Researcher: The target is a DUF5615 domain-containing protein from Clostridia, with this sequence: MNFVADESVDRDIVIAIRSSGHMVTYVAEMEPGITDEVVLNLANKLQAVLITSDKDFGEIVFRQGRVAAGVVLVRLMALSQETKARLVAGELNKHLDELRGAFSVITRNRLRIRKMR

The starting minibinder is: QNQQEAEIESVLSPETRKEYIKNDPTREQFRTIYRKAAAENPLELTEDEMWILLKSYIAQEREAEAAKKKKQQ

Folding the sequences together gives this model.
């Protein structure tokens, strides 16, 4: 599956998702000056799901339909980077078929899915 | 099959891809190659979009190579 991760997503999370067999375009690997508009347009051209830890950004993007393939919001607190990475990769792989077109939230305990049909 | 790989292959030769995995490209080096490719055929991705994709492709290839080296130890 193709993902685009914005700057708010930890690098260890991106590496774990890549290691589980997915393609991730990671904004933090780029030079400053790349706009959100460019990133969102690329996500749609790749049919990629957006991953973000920024709640307000994730909700605005999904509400406006800016990423047709869906949005995953990561809400993990007070965990080691290794544990966060394992949890995110694990939840994404368990629920791959449910991510498209949905607003999905990963918390410590599980993935919650909200659809805007 | 792999849309990211197909897009990169539309502008970069196999030799250039190997070089960029080994040594980071500059934005200017890539811009010259992109503009030449775009002049020959319409491209789906813009220069900025292709640059983003290339940086992530390089990172993933380096991660895969590092994992292979660790496995050989």
């Amino acid at each position: 599956m193709n993902f685009v991760a914005d700057e708010s997503v930890d690098r260890d999370i991106v590496i774990a998702i890549r290691s589980s067999g997915h393609m991730v375009t990671y904004v933090a690997e780029m030079e400053p000056g790349i706009t959100d508009e460019v990133v969102l347009n690329l996500a749609n051209k790749l049919q990629a799901v957006l991953i973000t830890s920024d709640k307000d950004f994730g909700e605005i993007v999904f509400r406006q339909g800016r990423v047709a393939a869906g949005v995953v919001l990561v809400r993990l607190m007070a965990l080691s980077q290794e544990t966060k990475a394992r949890l995110v990769a694990g939840e994404l792989n368990k629920h791959l078929d449910e991510l498209r077109g949905a607003f999905s939230v990963i918390t410590r305990n599980r993935l919650r899915i909200r659809k805007m049909r | 099959q792999n849309q990211q790989e197909a897009e990169i292959e539309s502008v970069l030769s196999p030799e250039t891809r190997k070089e960029y995995i080994k040594n980071d490209p500059t934005r200017e080096q890539f811009r010259t190659i992109y503009r030449k490719a775009a002049a020959e055929n319409p491209l789906e991705l813009t220069e900025d979009e292709m640059w983003i994709l290339l940086k992530s492709y390089i990172a993933q290839e380096r991660e895969a190579e590092a994992a292979k080296k660790k496995k050989q130890q």

Modeller: All structures and changes in binding here are predictions, not measurements.

Researcher: What does replacing the binder's Glu49 with Val do?

Modeller: Glu49 to Val is predicted to be strongly deleterious. From helix 4, Glu49 rests against the target's Leu42 and Lys45 and forms a salt bridge with that lysine. Valine is short and uncharged, which may explain why no reliable binding mode emerges.

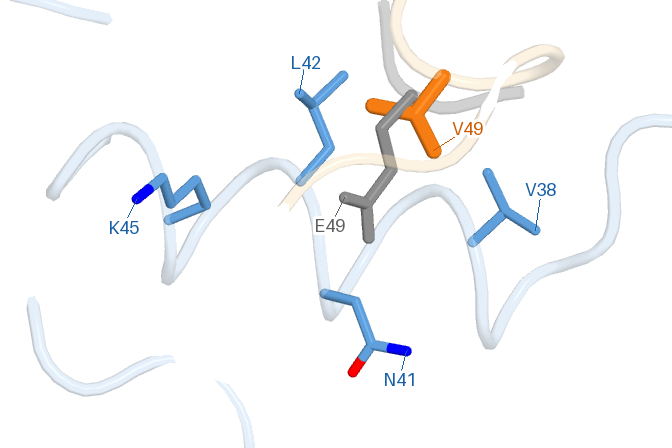
Glu49 to Val, with the old side chain gray, the new one orange, and target residues Val38, Asn41, Leu42 and Lys45 blue. Each close-up shows one of several predicted models, with close polar atoms joined by dashes; the discussion ignores those that don't recur across predictions.

Researcher: And Asn2 to Gln, in the binder's opening loop?

Modeller: That is predicted to be neutral. Asn2 only grazes the target's Met23, and glutamine makes no lasting contact, so little seems to be at stake.

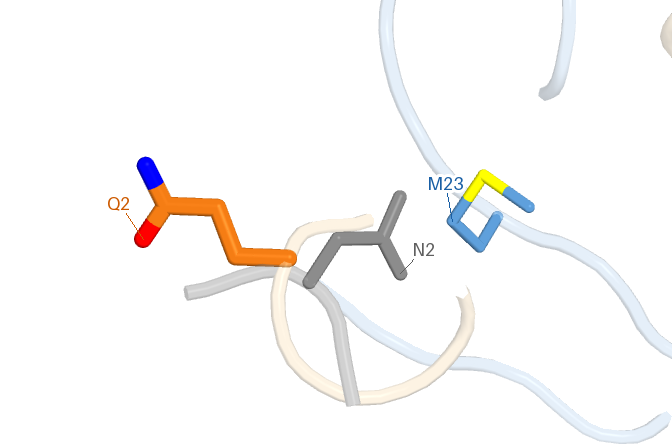
Asn2 to Gln, beside the target's Met23.

Researcher: What about Leu45 to Gln, Asp48 to Asn and Lys55 to Arg together?

Modeller: The combination is predicted to be harmful. The binder's Leu45, in a loop, lies against the target's Leu42 and Lys45, while Asp48 and Lys55 on helix 4 merely brush the target's Val38 and Glu29. The variant cannot be placed with confidence. Losing leucine's hydrophobic contact is a plausible cause, though it isn't isolated.

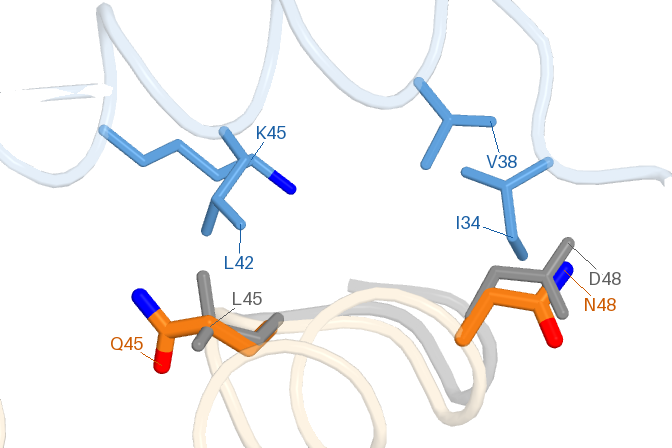
Leu45 to Gln and Asp48 to Asn, with target residues Ile34, Val38, Leu42 and Lys45.

Researcher: How does Asn2 to Tyr fare in the binder?

Modeller: It is predicted to be harmless, with no gain. Tyrosine settles against the target's Met23 and hydrogen-bonds to its Gly21 backbone. Meanwhile the binder's Ser56 loses its hydrogen bonds to the target's Tyr26 backbone and Glu29, perhaps offsetting that.

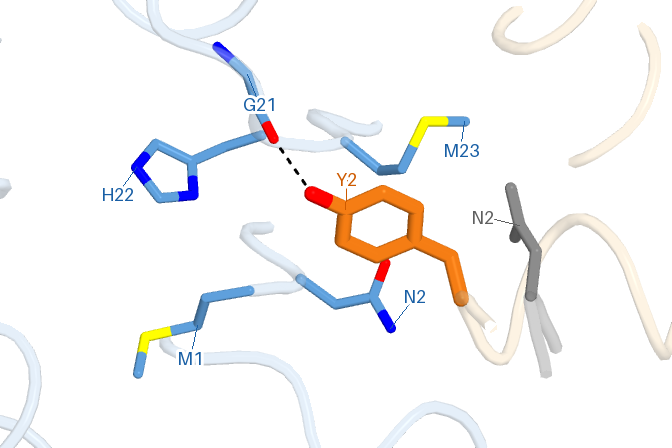
Asn2 to Tyr, near the target's Gly21, His22 and Met23.

Researcher: And Ile52 to Met, on helix 4?

Modeller: The prediction is neutral. Ile52 sits on a hydrophobic patch formed by the target's Met30, Ile34 and Leu42. Flexible methionine keeps these contacts and also reaches Val38 and Val39 there, while the binder's Gln3 loses its hydrogen bond to the target's Lys45 backbone. Touching more of the patch is apparently not enough.

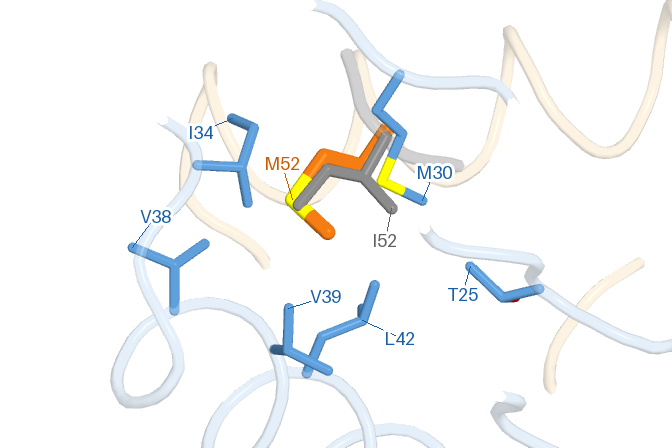
Ile52 to Met, among target residues Met30, Ile34, Val38, Val39 and Leu42.

Researcher: What happens with Glu44 to Gln, Glu49 to Thr and Ser56 to Lys?

Modeller: This variant is predicted to be very harmful. In the running best, the backbone of the binder's loop residue Glu44 hydrogen-bonds to the target's Lys45, and Glu49 pairs with that lysine's charge. The binder's Ser56 fits against the target's Thr25 and bonds to Tyr26 and Glu29. No dependable complex emerges after the replacements. The lost salt bridge or a bulky lysine in serine's place could each be responsible.

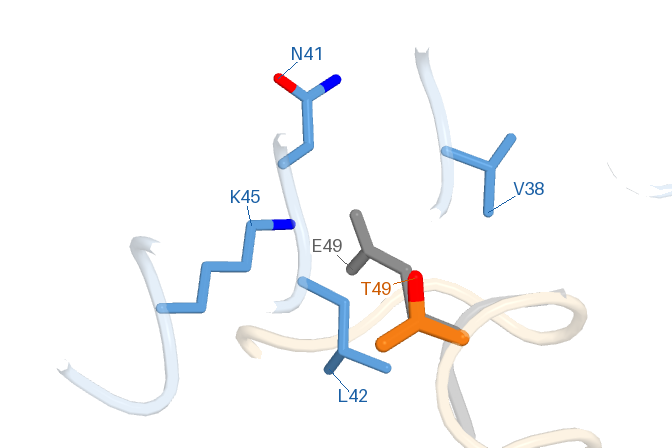
Glu49 to Thr, laid onto the earlier design's pose, with target residues Val38, Asn41, Leu42 and Lys45.

Researcher: What about Gln3 to Met, on helix 1?

Modeller: A neutral effect is predicted. Methionine preserves glutamine's contact with the target's Leu46 but lacks its hydrogen bond to the target's Lys45 backbone, suggesting that this bond is dispensable.

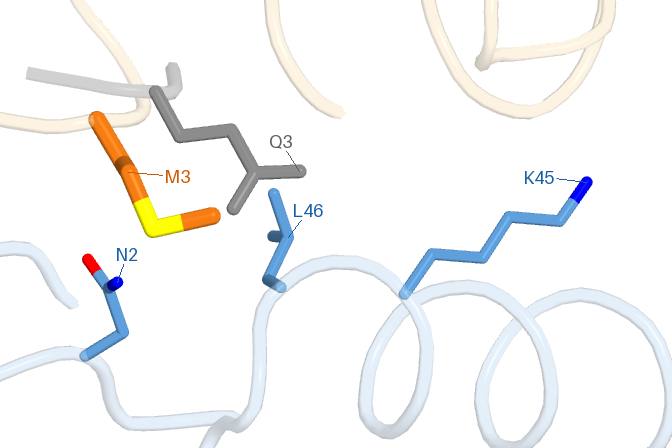
Gln3 to Met, beside the target's Asn2, Lys45 and Leu46.

Researcher: And Glu44 to Gly, Asp48 to Gln and Glu63 to Met?

Modeller: Together they are predicted to be neutral. Gly44 keeps the hydrogen bond to the target's Lys45, which needs only the binder's backbone, and Gln48 leans on the target's Val38. On helix 4, Met63 touches the target's Ile15 and Arg18, giving up glutamate's salt bridge to Arg18 but also its closeness to the target's like-charged Glu29. The binder's Gln3 loses its contacts, and Ser56 its bond to Glu29. Gains and losses may cancel.

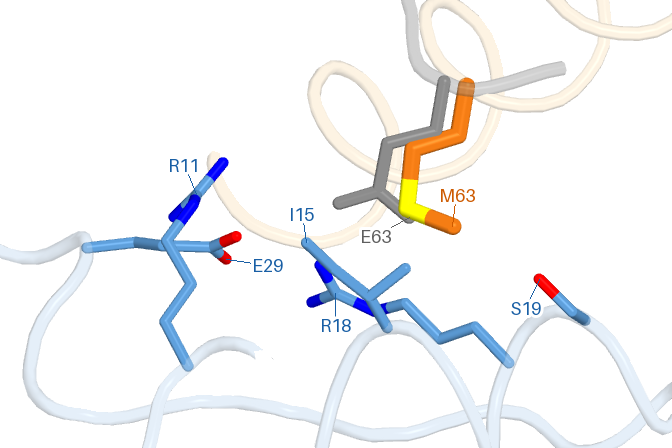
Glu63 to Met, with target residues Arg11, Ile15, Arg18 and Glu29.

Researcher: How do Glu49 to Leu, Leu53 to Gln and Ala59 to Lys do, all on helix 4?

Modeller: They are predicted to be severely deleterious. Leu53 only skims the target's Thr25 and Leu46, and Ala59 its Arg18 and Glu29. The variant has no trustworthy bound arrangement, like the others lacking Glu49. That points to the lost salt bridge with the target's Lys45, although the other replacements may contribute.

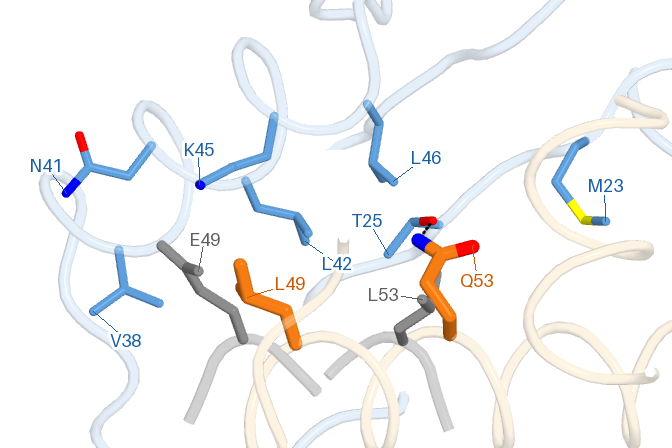
Glu49 to Leu and Leu53 to Gln, with target residues Thr25, Leu42, Lys45 and Leu46.

Researcher: What about Gln3 to Leu, Glu7 to Tyr and Glu44 to Pro?

Modeller: This set is predicted to be beneficial, and it displaces the starting design as the running best. On helix 1, Glu7 has no stable contact, whereas Tyr7 lies against the target's Leu46 and takes over Gln3's hydrogen bond to the target's Lys45 backbone. Leu3 meets the target's Leu46 and Gln47, and Pro44 retains the backbone bond to Lys45. Better hydrophobic cover of Leu46 may help, as may a stiffer loop, but no single replacement can be credited.

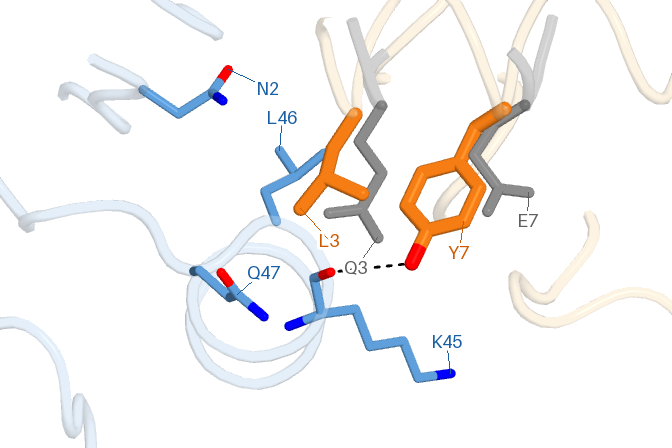
Gln3 to Leu and Glu7 to Tyr, near the target's Lys45, Leu46 and Gln47.

Researcher: And the binder's Leu45 to Phe?

Modeller: It is predicted to be deleterious. Phenylalanine keeps leucine's contacts with the target's Leu42 and Lys45 and adds Leu46, and the binder's Leu53 now meets Leu42. However, the binder's Tyr7 loses its hold on Lys45 and Leu46, and Leu3 leaves the target's Gln47. The larger ring may crowd helix 1 away.

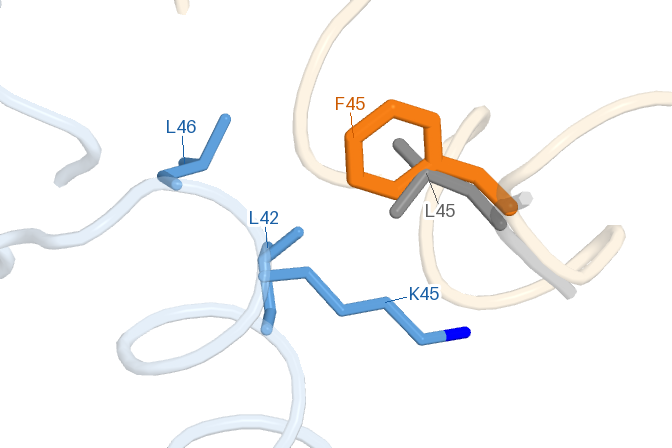
Leu45 to Phe, with the target's Leu42, Lys45 and Leu46.

Researcher: What comes of Arg27 to Ile, Asp48 to Tyr and Ile52 to Lys?

Modeller: They are predicted to be harmless but no improvement, so they aren't kept. Ile27, on helix 3, loses arginine's salt bridge to the target's Glu31. Lys52 supplies one instead, still lying along the target's Met30 and Ile34, and Tyr48 covers its Val38. The binder's Gln4 and Ser56 gain hydrogen bonds to the target's Thr25 and Arg18 respectively, but binder positions 49 and 52 leave the target's Leu42. It looks like an even trade.

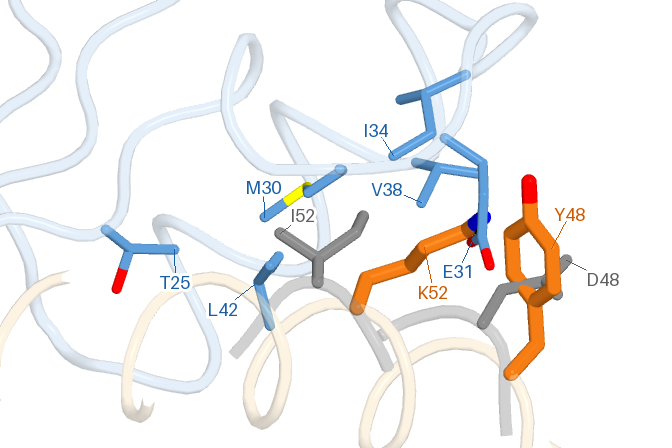
Ile52 to Lys and Asp48 to Tyr, with target residues Met30, Glu31, Ile34, Val38 and Leu42.

Researcher: How about Gln4 to Phe, on helix 1?

Modeller: That replacement is predicted to be helpful and joins the running best. Both side chains touch the target's Met23, but an aromatic ring may suit its nonpolar surface better. Elsewhere, the binder's Tyr7 settles onto the target's Lys45, Lys55 takes over from Arg27 in pairing with the target's Glu31, and Glu49 slips off the target's Leu42.

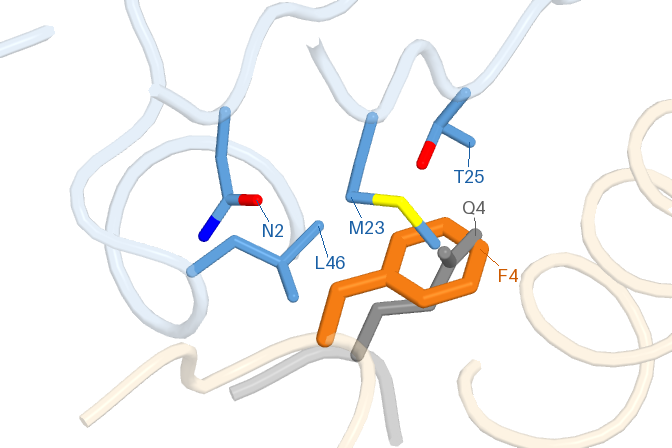
Gln4 to Phe, beside target residues Asn2, Met23, Thr25 and Leu46.

Researcher: And Ile52 to Leu?

Modeller: It is predicted to be beneficial and is carried forward. Leucine stays on the target's Met30 and Leu42 and exchanges Ile34 for Thr25. The binder's Asp48 and Glu49 now rest on the target's Val38 and Leu42 respectively, while its Lys55 loses the salt bridge. Since the two side chains are the same size, different branching may let helix 4 seat better.

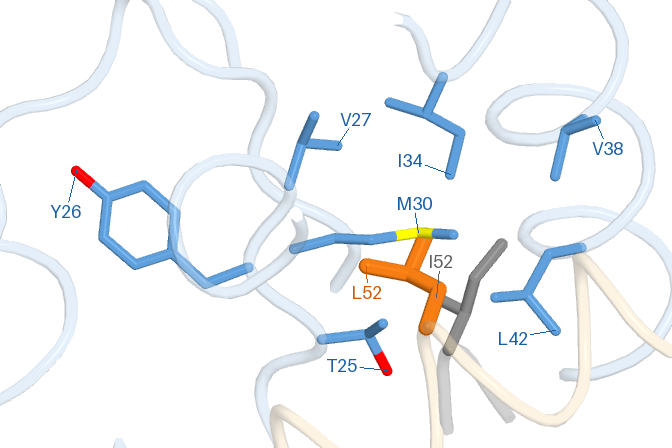
Ile52 to Leu, among the target's Thr25, Met30, Ile34, Val38 and Leu42.

Researcher: What does Glu63 to Lys do?

Modeller: The prediction is strongly harmful. In the running best, Glu63 forms salt bridges with the target's Arg11 and Arg18 and touches its Ile15, despite its Glu29 being close. Lysine holds no lasting contact, and the binder's Ala59 comes off Glu29. Because uncharged methionine is tolerated in an earlier combination, repulsion from the arginines probably matters beyond the lost bridges.

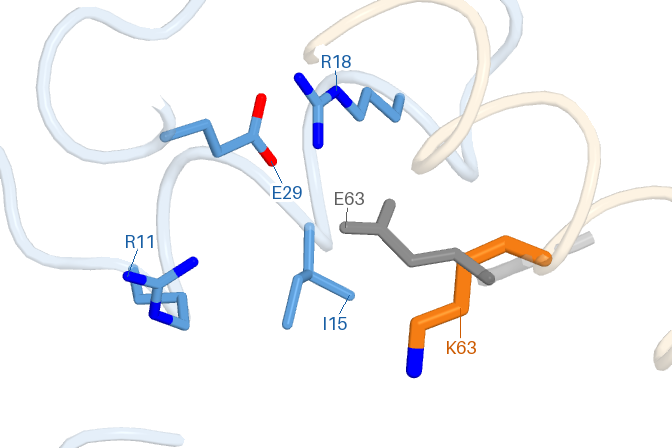
Glu63 to Lys, with the target's Arg11, Ile15, Arg18 and Glu29.

Researcher: And Phe4 to Thr, Thr46 to Ala and Lys71 to Ala?

Modeller: Together they are predicted to be helpful, and the variant becomes the running best. Thr4 keeps the contact with the target's Met23 and adds a hydrogen bond to the target's Asn2. Binder loop position 46 only grazes the target's Lys45 before and after, and position 71 on helix 4 has no stable contact either way. Glu63 leaves the target's Ile15. The new hydrogen bond is a possible explanation, but the alanines may contribute in ways the contacts don't show.

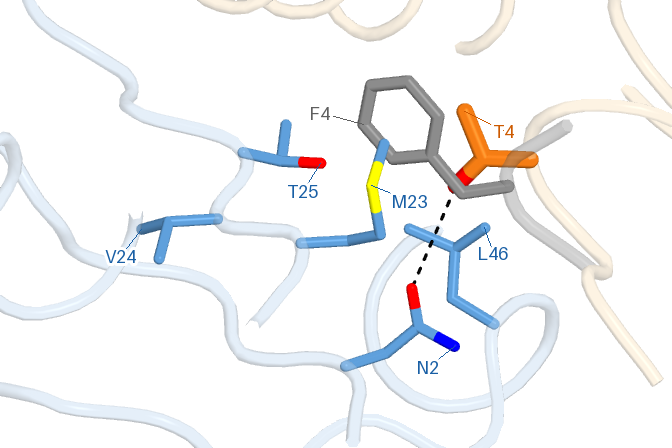
Phe4 to Thr, near target residues Asn2, Met23, Thr25 and Leu46.

Researcher: Which design is best overall?

Modeller: That variant, which is predicted to bind far better than the start, with a confidently modelled interface. It carries Gln3 to Leu, Gln4 to Thr, Glu7 to Tyr, Glu44 to Pro, Thr46 to Ala, Ile52 to Leu and Lys71 to Ala. Its sequence is: QNLTEAYIESVLSPETRKEYIKNDPTREQFRTIYRKAAAENPLPLAEDEMWLLLKSYIAQEREAEAAKKKAQQ

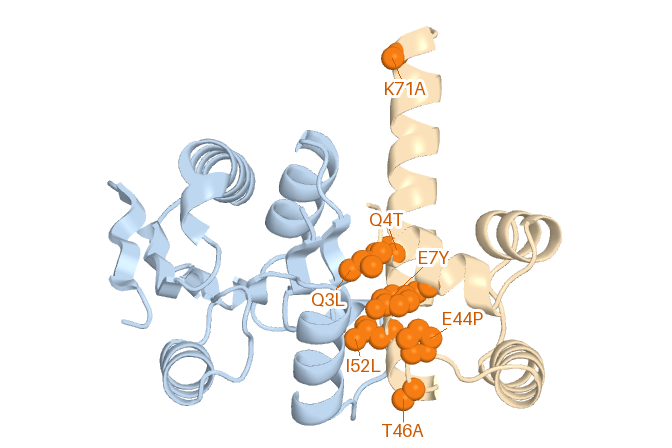
The whole final complex, with the target pale blue, the binder pale orange, and side chains that differ from the start as orange spheres.

Researcher: So what does this target want from a binder?

Modeller: Along the binder's helix 4, the predictions favor glutamate at 49 to pair with the target's Lys45, and leucine at 52 on the target's Thr25, Val27, Met30, Ile34 and Leu42. The best design also keeps Trp51 against the target's Met30 and Glu31, small polar Ser56 and longer Gln60 bonding to the target's backbone, and Glu63 paired with the target's Arg18.

On helix 1, they favor Leu3 and Tyr7 around the target's Leu46, a pair supported only alongside Pro44. Position 4 suits either a ring on the target's Met23 or, in the best combination, a threonine that also bonds to the target's Asn2. In the binder's loop, position 44 bonds through its backbone and accepts varied side chains, while 45 does best as leucine.

The predictions argue against removing the charge at binder position 49, putting a positive charge at 63, and placing a bulky ring, or possibly a polar side chain, at 45.